# A nanobody against a Planctomycetota sigma factor: substitutions at the interface

The target is an RNA polymerase sigma subunit from a Planctomycetota bacterium, possibly a single domain of it. Sigma factors guide RNA polymerase to promoters.

Target sequence: MVDPDVAAMLAFQRGDYDAFQDLVAAHTDSLISYFFFQCRDRQLAEDCCQDVWLKVFKSREDYQPRARFRTFLFRVARNHWIDRFRAQSRRPGETSLDADSEGSEPGGGPLGRIPSEGDDPETRALRSDAARIVARCLRRLPEEMREVYILAEIQELPYAEVAELLRIPVGTVKSRMFNAVRKLREITRGFDEES

The site is mostly helical. Greasy residues (Ala130, Ile133, Val134, Cys137, Leu138, Tyr149, Val181, Leu184, Phe191) lie among charged ones: Arg127, Arg185 and Arg189 are positive, Glu153, Glu156 and Asp192 negative.

The binder is a nanobody, which meets its target mainly through three loops, CDR1, CDR2 and CDR3. Both chains are numbered sequentially.

Starting binder sequence: EVQLQASGGGFVQPGGSLRLSCAASGYTFGTLYMGWFRQAPGKEREFVSAIRTTGSDTTYYADSVKGRFTISRDNSKNTVYLQMNSLRAEDTATYYCAPDLFGFGPELFRLVDYWGQGTQVTVSS

Predicted complex (target, then binder):
Amino acid sequence: MVDPDVAAMLAFQRGDYDAFQDLVAAHTDSLISYFFFQCRDRQLAEDCCQDVWLKVFKSREDYQPRARFRTFLFRVARNHWIDRFRAQSRRPGETSLDADSEGSEPGGGPLGRIPSEGDDPETRALRSDAARIVARCLRRLPEEMREVYILAEIQELPYAEVAELLRIPVGTVKSRMFNAVRKLREITRGFDEES
Amino acid sequence: EVQLQASGGGFVQPGGSLRLSCAASGYTFGTLYMGWFRQAPGKEREFVSAIRTTGSDTTYYADSVKGRFTISRDNSKNTVYLQMNSLRAEDTATYYCAPDLFGFGPELFRLVDYWGQGTQVTVSS
Repeated sequence: MVDPDVAAMLAFQRGDYDAFQDLVAAHTDSLISYFFFQCRDRQLAEDCCQDVWLKVFKSREDYQPRARFRTFLFRVARNHWIDRFRAQSRRPGETSLDADSEGSEPGGGPLGRIPSEGDDPETRALRSDAARIVARCLRRLPEEMREVYILAEIQELPYAEVAELLRIPVGTVKSRMFNAVRKLREITRGFDEES
Repeated sequence: EVQLQASGGGFVQPGGSLRLSCAASGYTFGTLYMGWFRQAPGKEREFVSAIRTTGSDTTYYADSVKGRFTISRDNSKNTVYLQMNSLRAEDTATYYCAPDLFGFGPELFRLVDYWGQGTQVTVSS
């Protein structure tokens, strides 16, 4: 069955700019959520989300529909997160925040303005105590468990697609998910004991 | 400020049906589960049902209500519903809605301070 988002991406390849805007509208909240639960920093999550869309825009002619669009999109997002993490670790004093990769104009490009964290109700809810509690709990997981939980539970990718995206066996996805859930239960039980 | 308003309770005969609604303001269902909880006089609050608020319609039910209660949502109205069929006297309680952060039910509801006013359900002949 053809993924409707893949069809929109192919239309975008052919110059249908409105199709790309539809993709952005449909998926930006989940991308911001992905980055927010990786880092707990709303501004960084929005910046990463804008960078992902810019990458998708710039590389559109190389796009091949080999997976569901969401799987492709989160592969781009994960690769971007890894690259940003590695860049910050490699040479701290020479990896300036003013480097060319950050100097791009995020609001002036062909994408226009990505929805901001203004005062709209959906944006304010992401700042809620509940969302912050979830993010804090996830940050206490080992990174490999957190990544599987975000992709499989929060973003609802099938385990087979998570396995392909992360280049690990499906059995490893299942075991990491099991351990993530167990550890989250331990973390949340500790909240009760702190009262 | 977040407000959760549960409504739709009432008096009903055993075997009857009620539909509860939970409308929320001040937040979205983006990354949270919403759950129904109930508390009978002199008892602790217990988990009833939960639904994922974005993406799929993944649902959870306490064993005591499986097959009788159905949870659903309408994200355009920021509202979650609980359809209660085949009601029994033991279903008598004040019903509350609240975020269920990870879909784990009773283990997490104690961490959330979003309890609004409940709605009373009374099942009696």

The verdicts on binding are read from the interfaces of modelled structures, so structures and outcomes alike are computed, not measured. The starting binder has no reliably predicted placement on the target. It serves as the first reference.

1. Trial 1 puts tyrosine in place of Arg52 in CDR2 and glutamine in place of Glu107 in CDR3. The pair is predicted to weaken binding, and the reference stays. Each substitution removes a charge, but neither the old nor the new binder is placed with confidence, so the contacts cannot explain the result or divide it between the two.

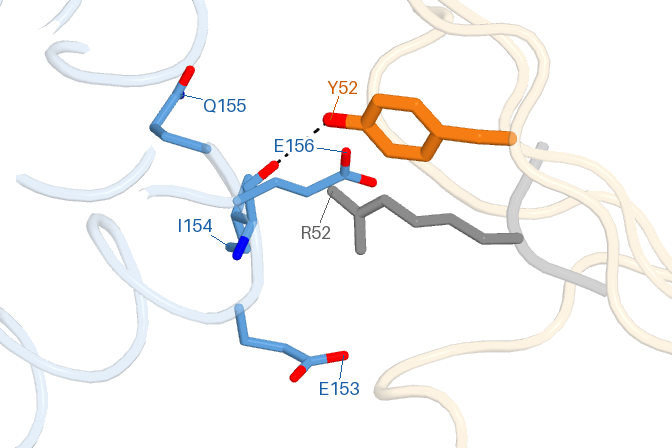
Tyrosine (orange) in place of the binder's Arg52 (gray), with target residues Glu153, Ile154, Gln155 and Glu156 in blue. Throughout, dashed lines are the polar contacts of just the one model drawn; the discussion ignores those that don't recur across predictions.

2. Trial 2 puts aspartate in place of Tyr33 in CDR1 and serine in place of Glu107 in CDR3. Together they are expected to reduce affinity, so the reference is unchanged. Aspartate swaps an aromatic ring for a small negative charge, and serine removes a negative charge. With no dependable placement before or after, the model offers no contact to account for the loss.

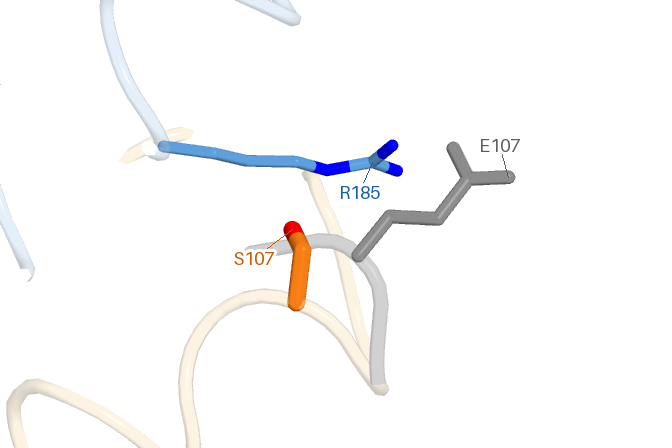
Serine in place of the binder's Glu107, with the old binder laid onto the new pose and target residue Arg185 drawn.

3. Trial 3 puts tryptophan in place of Tyr33 in CDR1 and threonine in place of Ser56 in CDR2. This pair, too, is predicted to weaken binding and is not kept. Both changes are conservative: one aromatic for a larger one, one hydroxyl side chain for another. The binder's position remains uncertain, so the contacts give no reason.

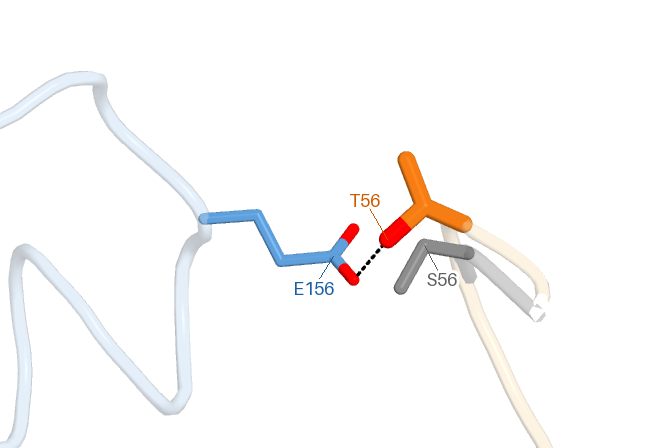
Threonine in place of the binder's Ser56, near target residue Glu156.

4. Trial 4 puts threonine in place of Pro106 and glycine in place of Arg110, both in CDR3. The pair is expected to enhance affinity greatly, and it becomes the reference. The binder now has a usable predicted placement, in which Thr106 rests against the target's Thr188 while Gly110 has no lasting contact. Losing the bulk and charge of Arg110 may help, but the two substitutions are never separated.

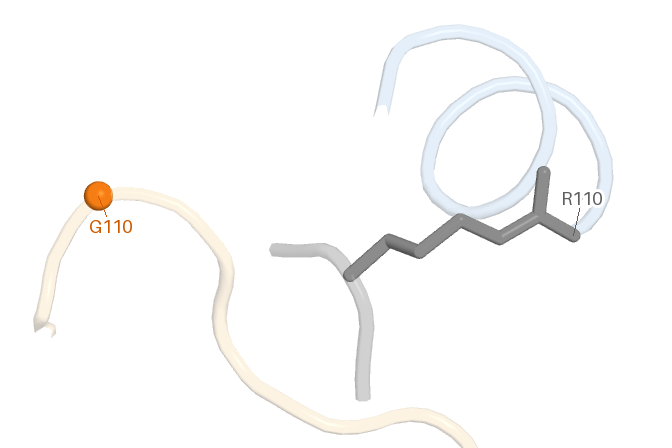
Glycine in place of the binder's Arg110, with the old binder laid onto the new pose and no target residue close enough to be drawn.

5. Trial 5 puts phenylalanine in place of Val112 in CDR3. Alone, it is predicted to strengthen binding, and it joins the reference. Val112 has no stable contact with the target, whereas Phe112 sits against Ala130 and Ile133. Thr106 loses its packing against Thr188 in the same model. The likely reason for the gain is size: the larger greasy side chain reaches a greasy patch that valine does not.

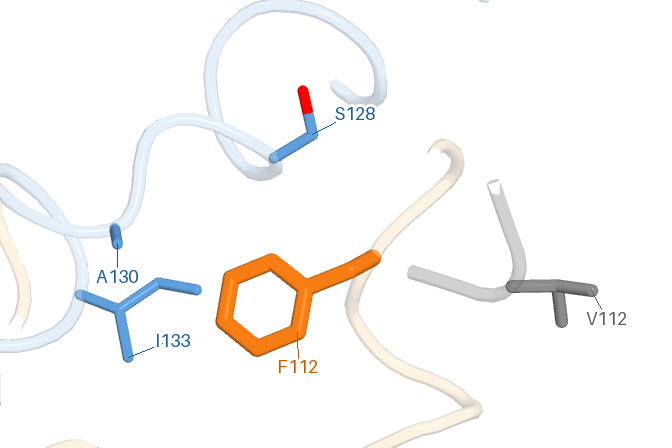
Phenylalanine in place of the binder's Val112, with the old binder laid onto the new pose and target residues Ser128, Ala130 and Ile133 drawn.

6. Trial 6 puts isoleucine in place of Thr31 in CDR1 and tyrosine in place of Phe104 in CDR3. Predicted affinity is essentially unchanged, and the reference stands. Thr31 only grazes Ala130 and Val134; Ile31 packs against Ala130. Phe104 packs against Val181, Leu184 and Arg185. Tyr104 keeps Arg185 and hydrogen-bonds to Thr188 and to the backbone of Leu184, but gives up the packing on Val181 and Leu184. Elsewhere, Phe29 gains contact with Phe36 and Phe112 loses Ile133. The new polar contacts may simply offset the lost greasy ones.

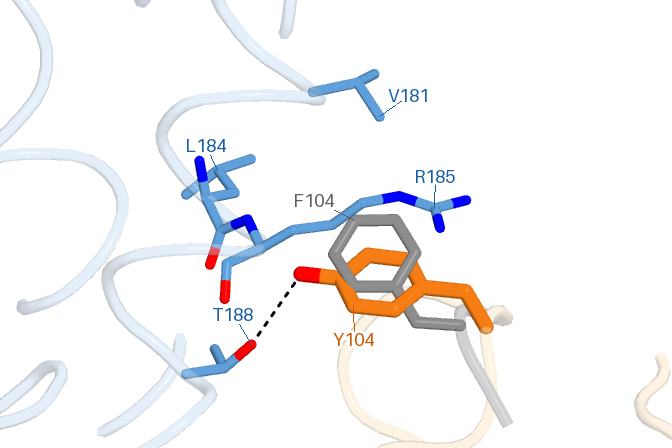
Tyrosine in place of the binder's Phe104, with target residues Val181, Leu184, Arg185 and Thr188.

7. Trial 7 puts alanine in place of Gly103 and valine in place of Phe112, both in CDR3. The pair is expected to reduce affinity and is dropped. Residue 103 has no steady contact in either form. Phe112 packs against Ala130 and Ile133, while Val112 only brushes Arg127, and the whole binder shifts on the target. Lost greasy packing at 112 is a plausible cause, in keeping with trial 5, though alanine at 103 may contribute.

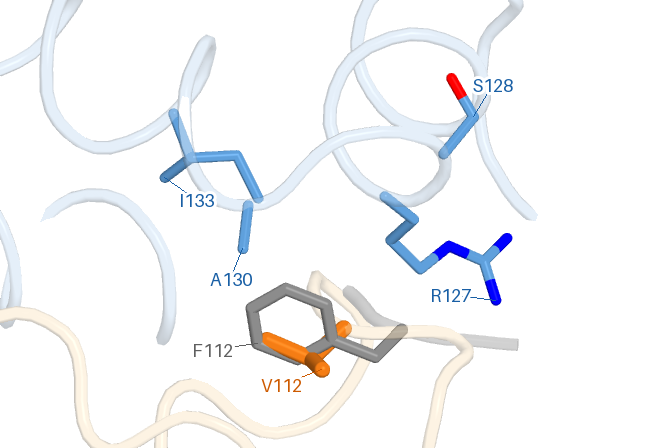
Valine in place of the binder's Phe112, with target residues Arg127, Ser128, Ala130 and Ile133.

8. Trial 8 puts glutamate in place of Gly55 in CDR2 and alanine in place of Thr106 in CDR3. Binding is predicted to weaken greatly, so the reference remains. Gly55 lightly touches Glu156; Glu55 has no settled contact. Thr106 makes slight contact with Thr188 and Asp192, and Ala106 packs against Thr188 alone. Tyr27, Leu32 and Thr54 gain contacts with Leu126, Glu153 and Glu156 respectively, while Leu108 loses Phe191. A negative charge brought near Glu156 may be unwelcome, but the pair leaves the blame undivided.

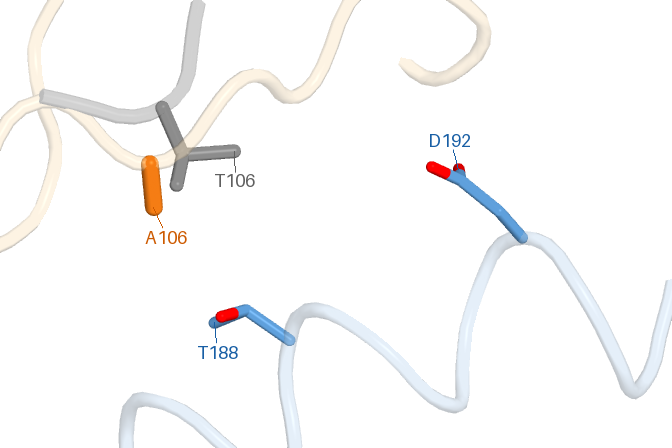
Alanine in place of the binder's Thr106, with target residues Thr188 and Asp192.

9. Trial 9 puts isoleucine in place of Phe102 in CDR3. This single substitution is expected to reduce affinity greatly and is not kept. Phe102 packs against Val134, Cys137, Tyr149, Leu184 and Thr188; with Ile102, the binder no longer has a trustworthy placement. Isoleucine is also greasy, so the loss probably reflects its smaller size and missing aromatic ring.

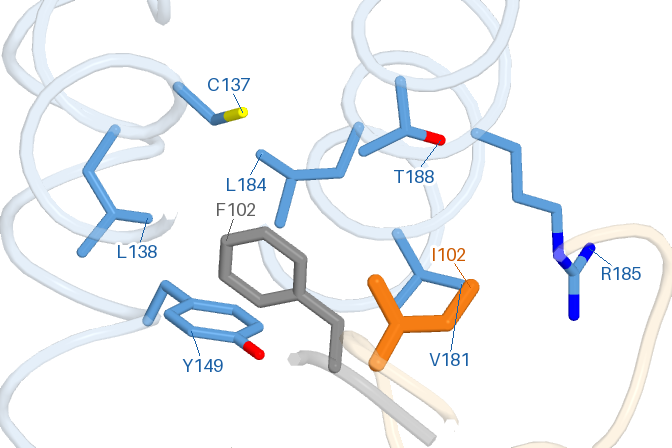
Isoleucine in place of the binder's Phe102, with target residues including Cys137, Tyr149, Leu184 and Thr188.

10. Trial 10 puts tyrosine in place of Thr106 and aspartate in place of Glu107, both in CDR3. The pair is predicted to strengthen binding and becomes the reference. Thr106 has only slight contact with Thr188 and Asp192. Tyr106 packs against Arg185, Thr188 and Arg189 and hydrogen-bonds to Arg189. Glu107 grazes Asp192, and Asp107 still places a negative charge near that negative residue. The broad new contact of Tyr106 is the likelier source of the gain, though neither change is tested alone.

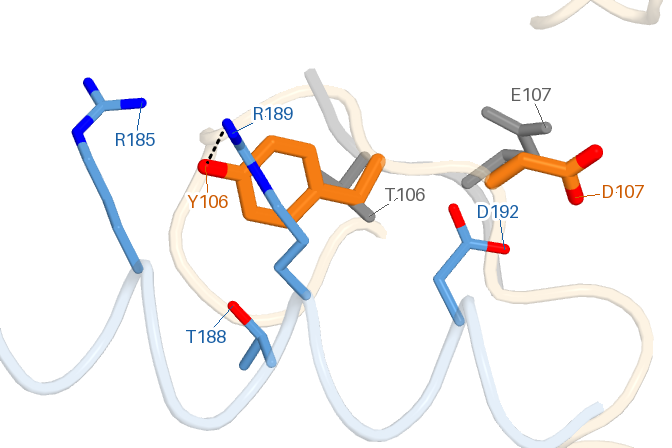
Tyrosine and aspartate in place of the binder's Thr106 and Glu107, with target residues Arg185, Thr188, Arg189 and Asp192.

11. Trial 11 puts proline in place of Tyr106 and glycine in place of Asp113, both in CDR3. A large loss of affinity is expected, and the reference holds. Tyr106 gives up its contacts with Arg185, Thr188 and Arg189, and Pro106 finds no stable ones. Residue 113 has none before or after. The binder shifts, Leu108 moves onto Thr188, and Asp107 is no longer close to Asp192. Proline cannot supply tyrosine's ring or hydroxyl, which may explain much of the loss.

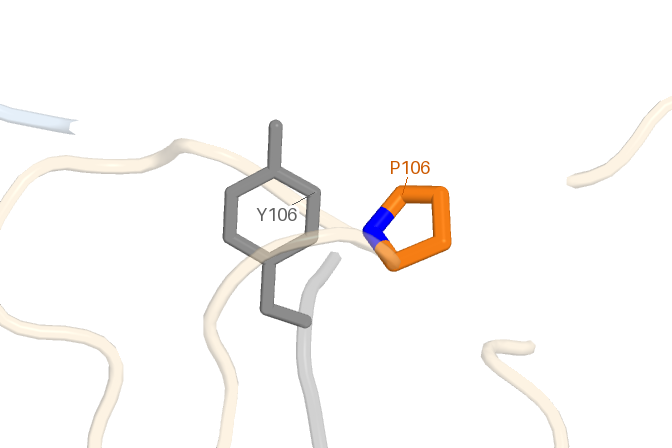
Proline in place of the binder's Tyr106, with the old binder laid onto the new pose and no target residue close enough to be drawn.

12. Trial 12 puts glycine in place of Leu101 and histidine in place of Phe104, both in CDR3. Together they are predicted to weaken binding greatly, and neither is carried forward. Leu101 packs against Ile133 and Val134, and Phe104 against Val181, Leu184 and Arg185. Afterwards the model no longer places the binder reliably. Two greasy side chains are lost at once, one to no side chain and one to a more polar ring, which probably costs much of the packing.

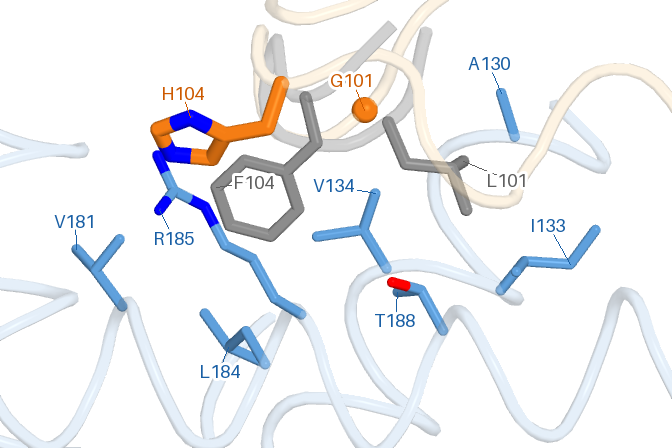
Glycine and histidine in place of the binder's Leu101 and Phe104, with target residues including Ile133, Val134, Val181 and Leu184.

13. Trial 13 puts histidine in place of Thr54 and isoleucine in place of Gly55, both in CDR2. The pair is expected to reduce affinity, leaving the reference as it was. Residue 54 has no steady contact in either form. Gly55 lightly touches Glu156, while Ile55 packs against Gln155 and Glu156. Leu111, in CDR3, loses Ile133. Greasy isoleucine is perhaps a poor match for these polar neighbors, but the contacts do not fully explain the loss.

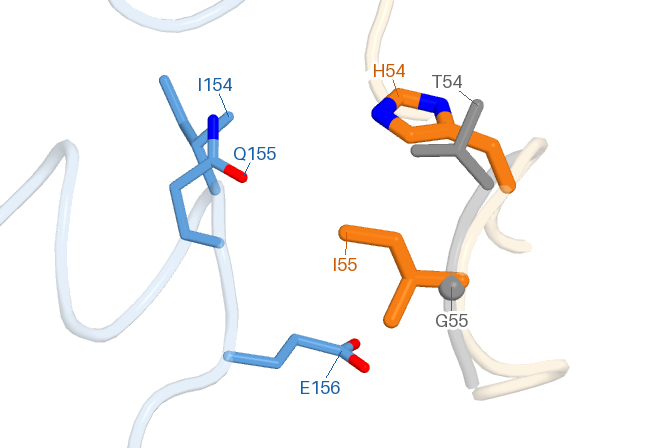
Histidine and isoleucine in place of the binder's Thr54 and Gly55, with target residues Ile154, Gln155 and Glu156.

14. Trial 14 puts glutamine in place of Leu111 in CDR3. On its own, it is predicted to weaken binding, and it is set aside. Leu111 packs against Ile133 and Phe191; Gln111 keeps only Ile133. Tyr106 also loses its packing on Arg185 and its hydrogen bond to Arg189. Polar glutamine is probably less suited than leucine to a greasy neighbor such as Phe191.

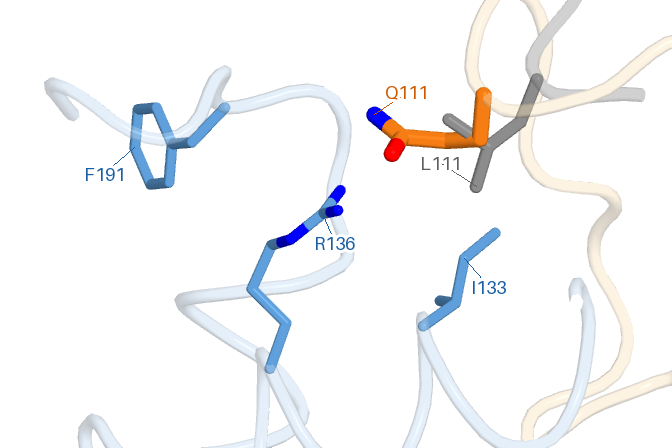
Glutamine in place of the binder's Leu111, with target residues Ile133, Arg136 and Phe191.

15. Trial 15 puts leucine in place of Gly55 in CDR2 and glutamate in place of Tyr106 in CDR3. The pair is expected to reduce affinity, and the reference is retained. Leu55 gains packing against Gln155 and Glu156. Glu106 keeps Thr188 but loses Arg185 and Arg189, and lies close to Asp192. Repulsion between those two negative charges may contribute, though the change at 55 is not separated from it.

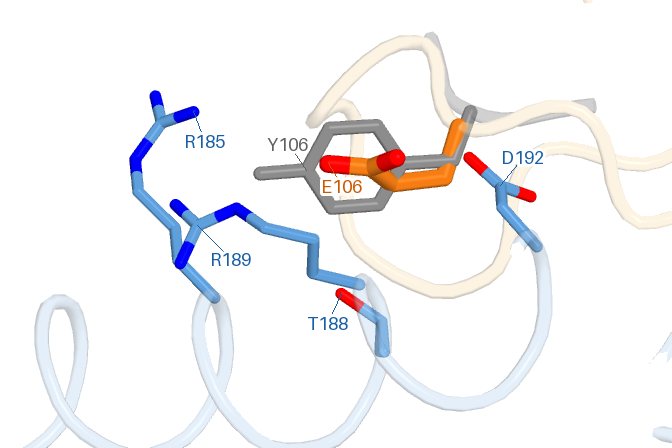
Glutamate in place of the binder's Tyr106, with target residues Arg185, Thr188, Arg189 and Asp192.

The best design overall is therefore the reference set in trial 10. It differs from the start by Tyr106, Asp107, Gly110 and Phe112, and its predicted binding is far stronger, with moderate confidence in the modelled interface.

Final binder sequence: EVQLQASGGGFVQPGGSLRLSCAASGYTFGTLYMGWFRQAPGKEREFVSAIRTTGSDTTYYADSVKGRFTISRDNSKNTVYLQMNSLRAEDTATYYCAPDLFGFGYDLFGLFDYWGQGTQVTVSS

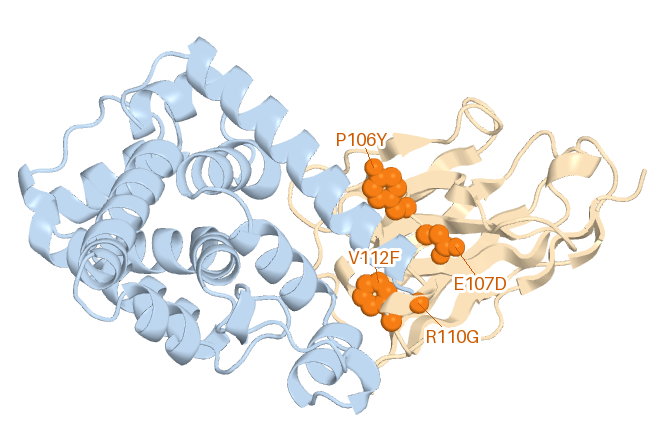
The whole final complex, with the target in pale blue, the binder in pale orange and the side chains that differ from the start as orange spheres.

What the predictions favor is a CDR3 rich in large greasy side chains. Phe102 has the clearest support, since isoleucine alone is predicted to cost a great deal. Position 112 favors phenylalanine over valine, and 111 leucine over glutamine. Leu101 and Phe104 also pack on greasy helix residues; tyrosine at 104 looks tolerable, while the glycine and histidine pair does not. At 106, tyrosine suits the Arg185, Thr188 and Arg189 surface best among the residues tried, although every change there came with a partner.

CDR1 and CDR2 face a more polar edge. In the final model, Arg52 forms salt bridges with Glu153 and Glu156, Tyr33 hydrogen-bonds to Glu153, and Ser56 hydrogen-bonds to Glu156. Leu32 adds packing on Tyr149 and Ile154. Substitutions at 33, 52 and 56 are all predicted to do worse, but only in pairs and before the binder had a reliable placement.

The predictions advise against shrinking the greasy CDR3 residues or adding negative charge near Glu156 or Asp192. Gly55 is best left alone, as glutamate, isoleucine and leucine all appear in losing pairs. Position 107 remains unresolved: aspartate belongs to the best design, yet it sits near Asp192 and its own effect is unknown.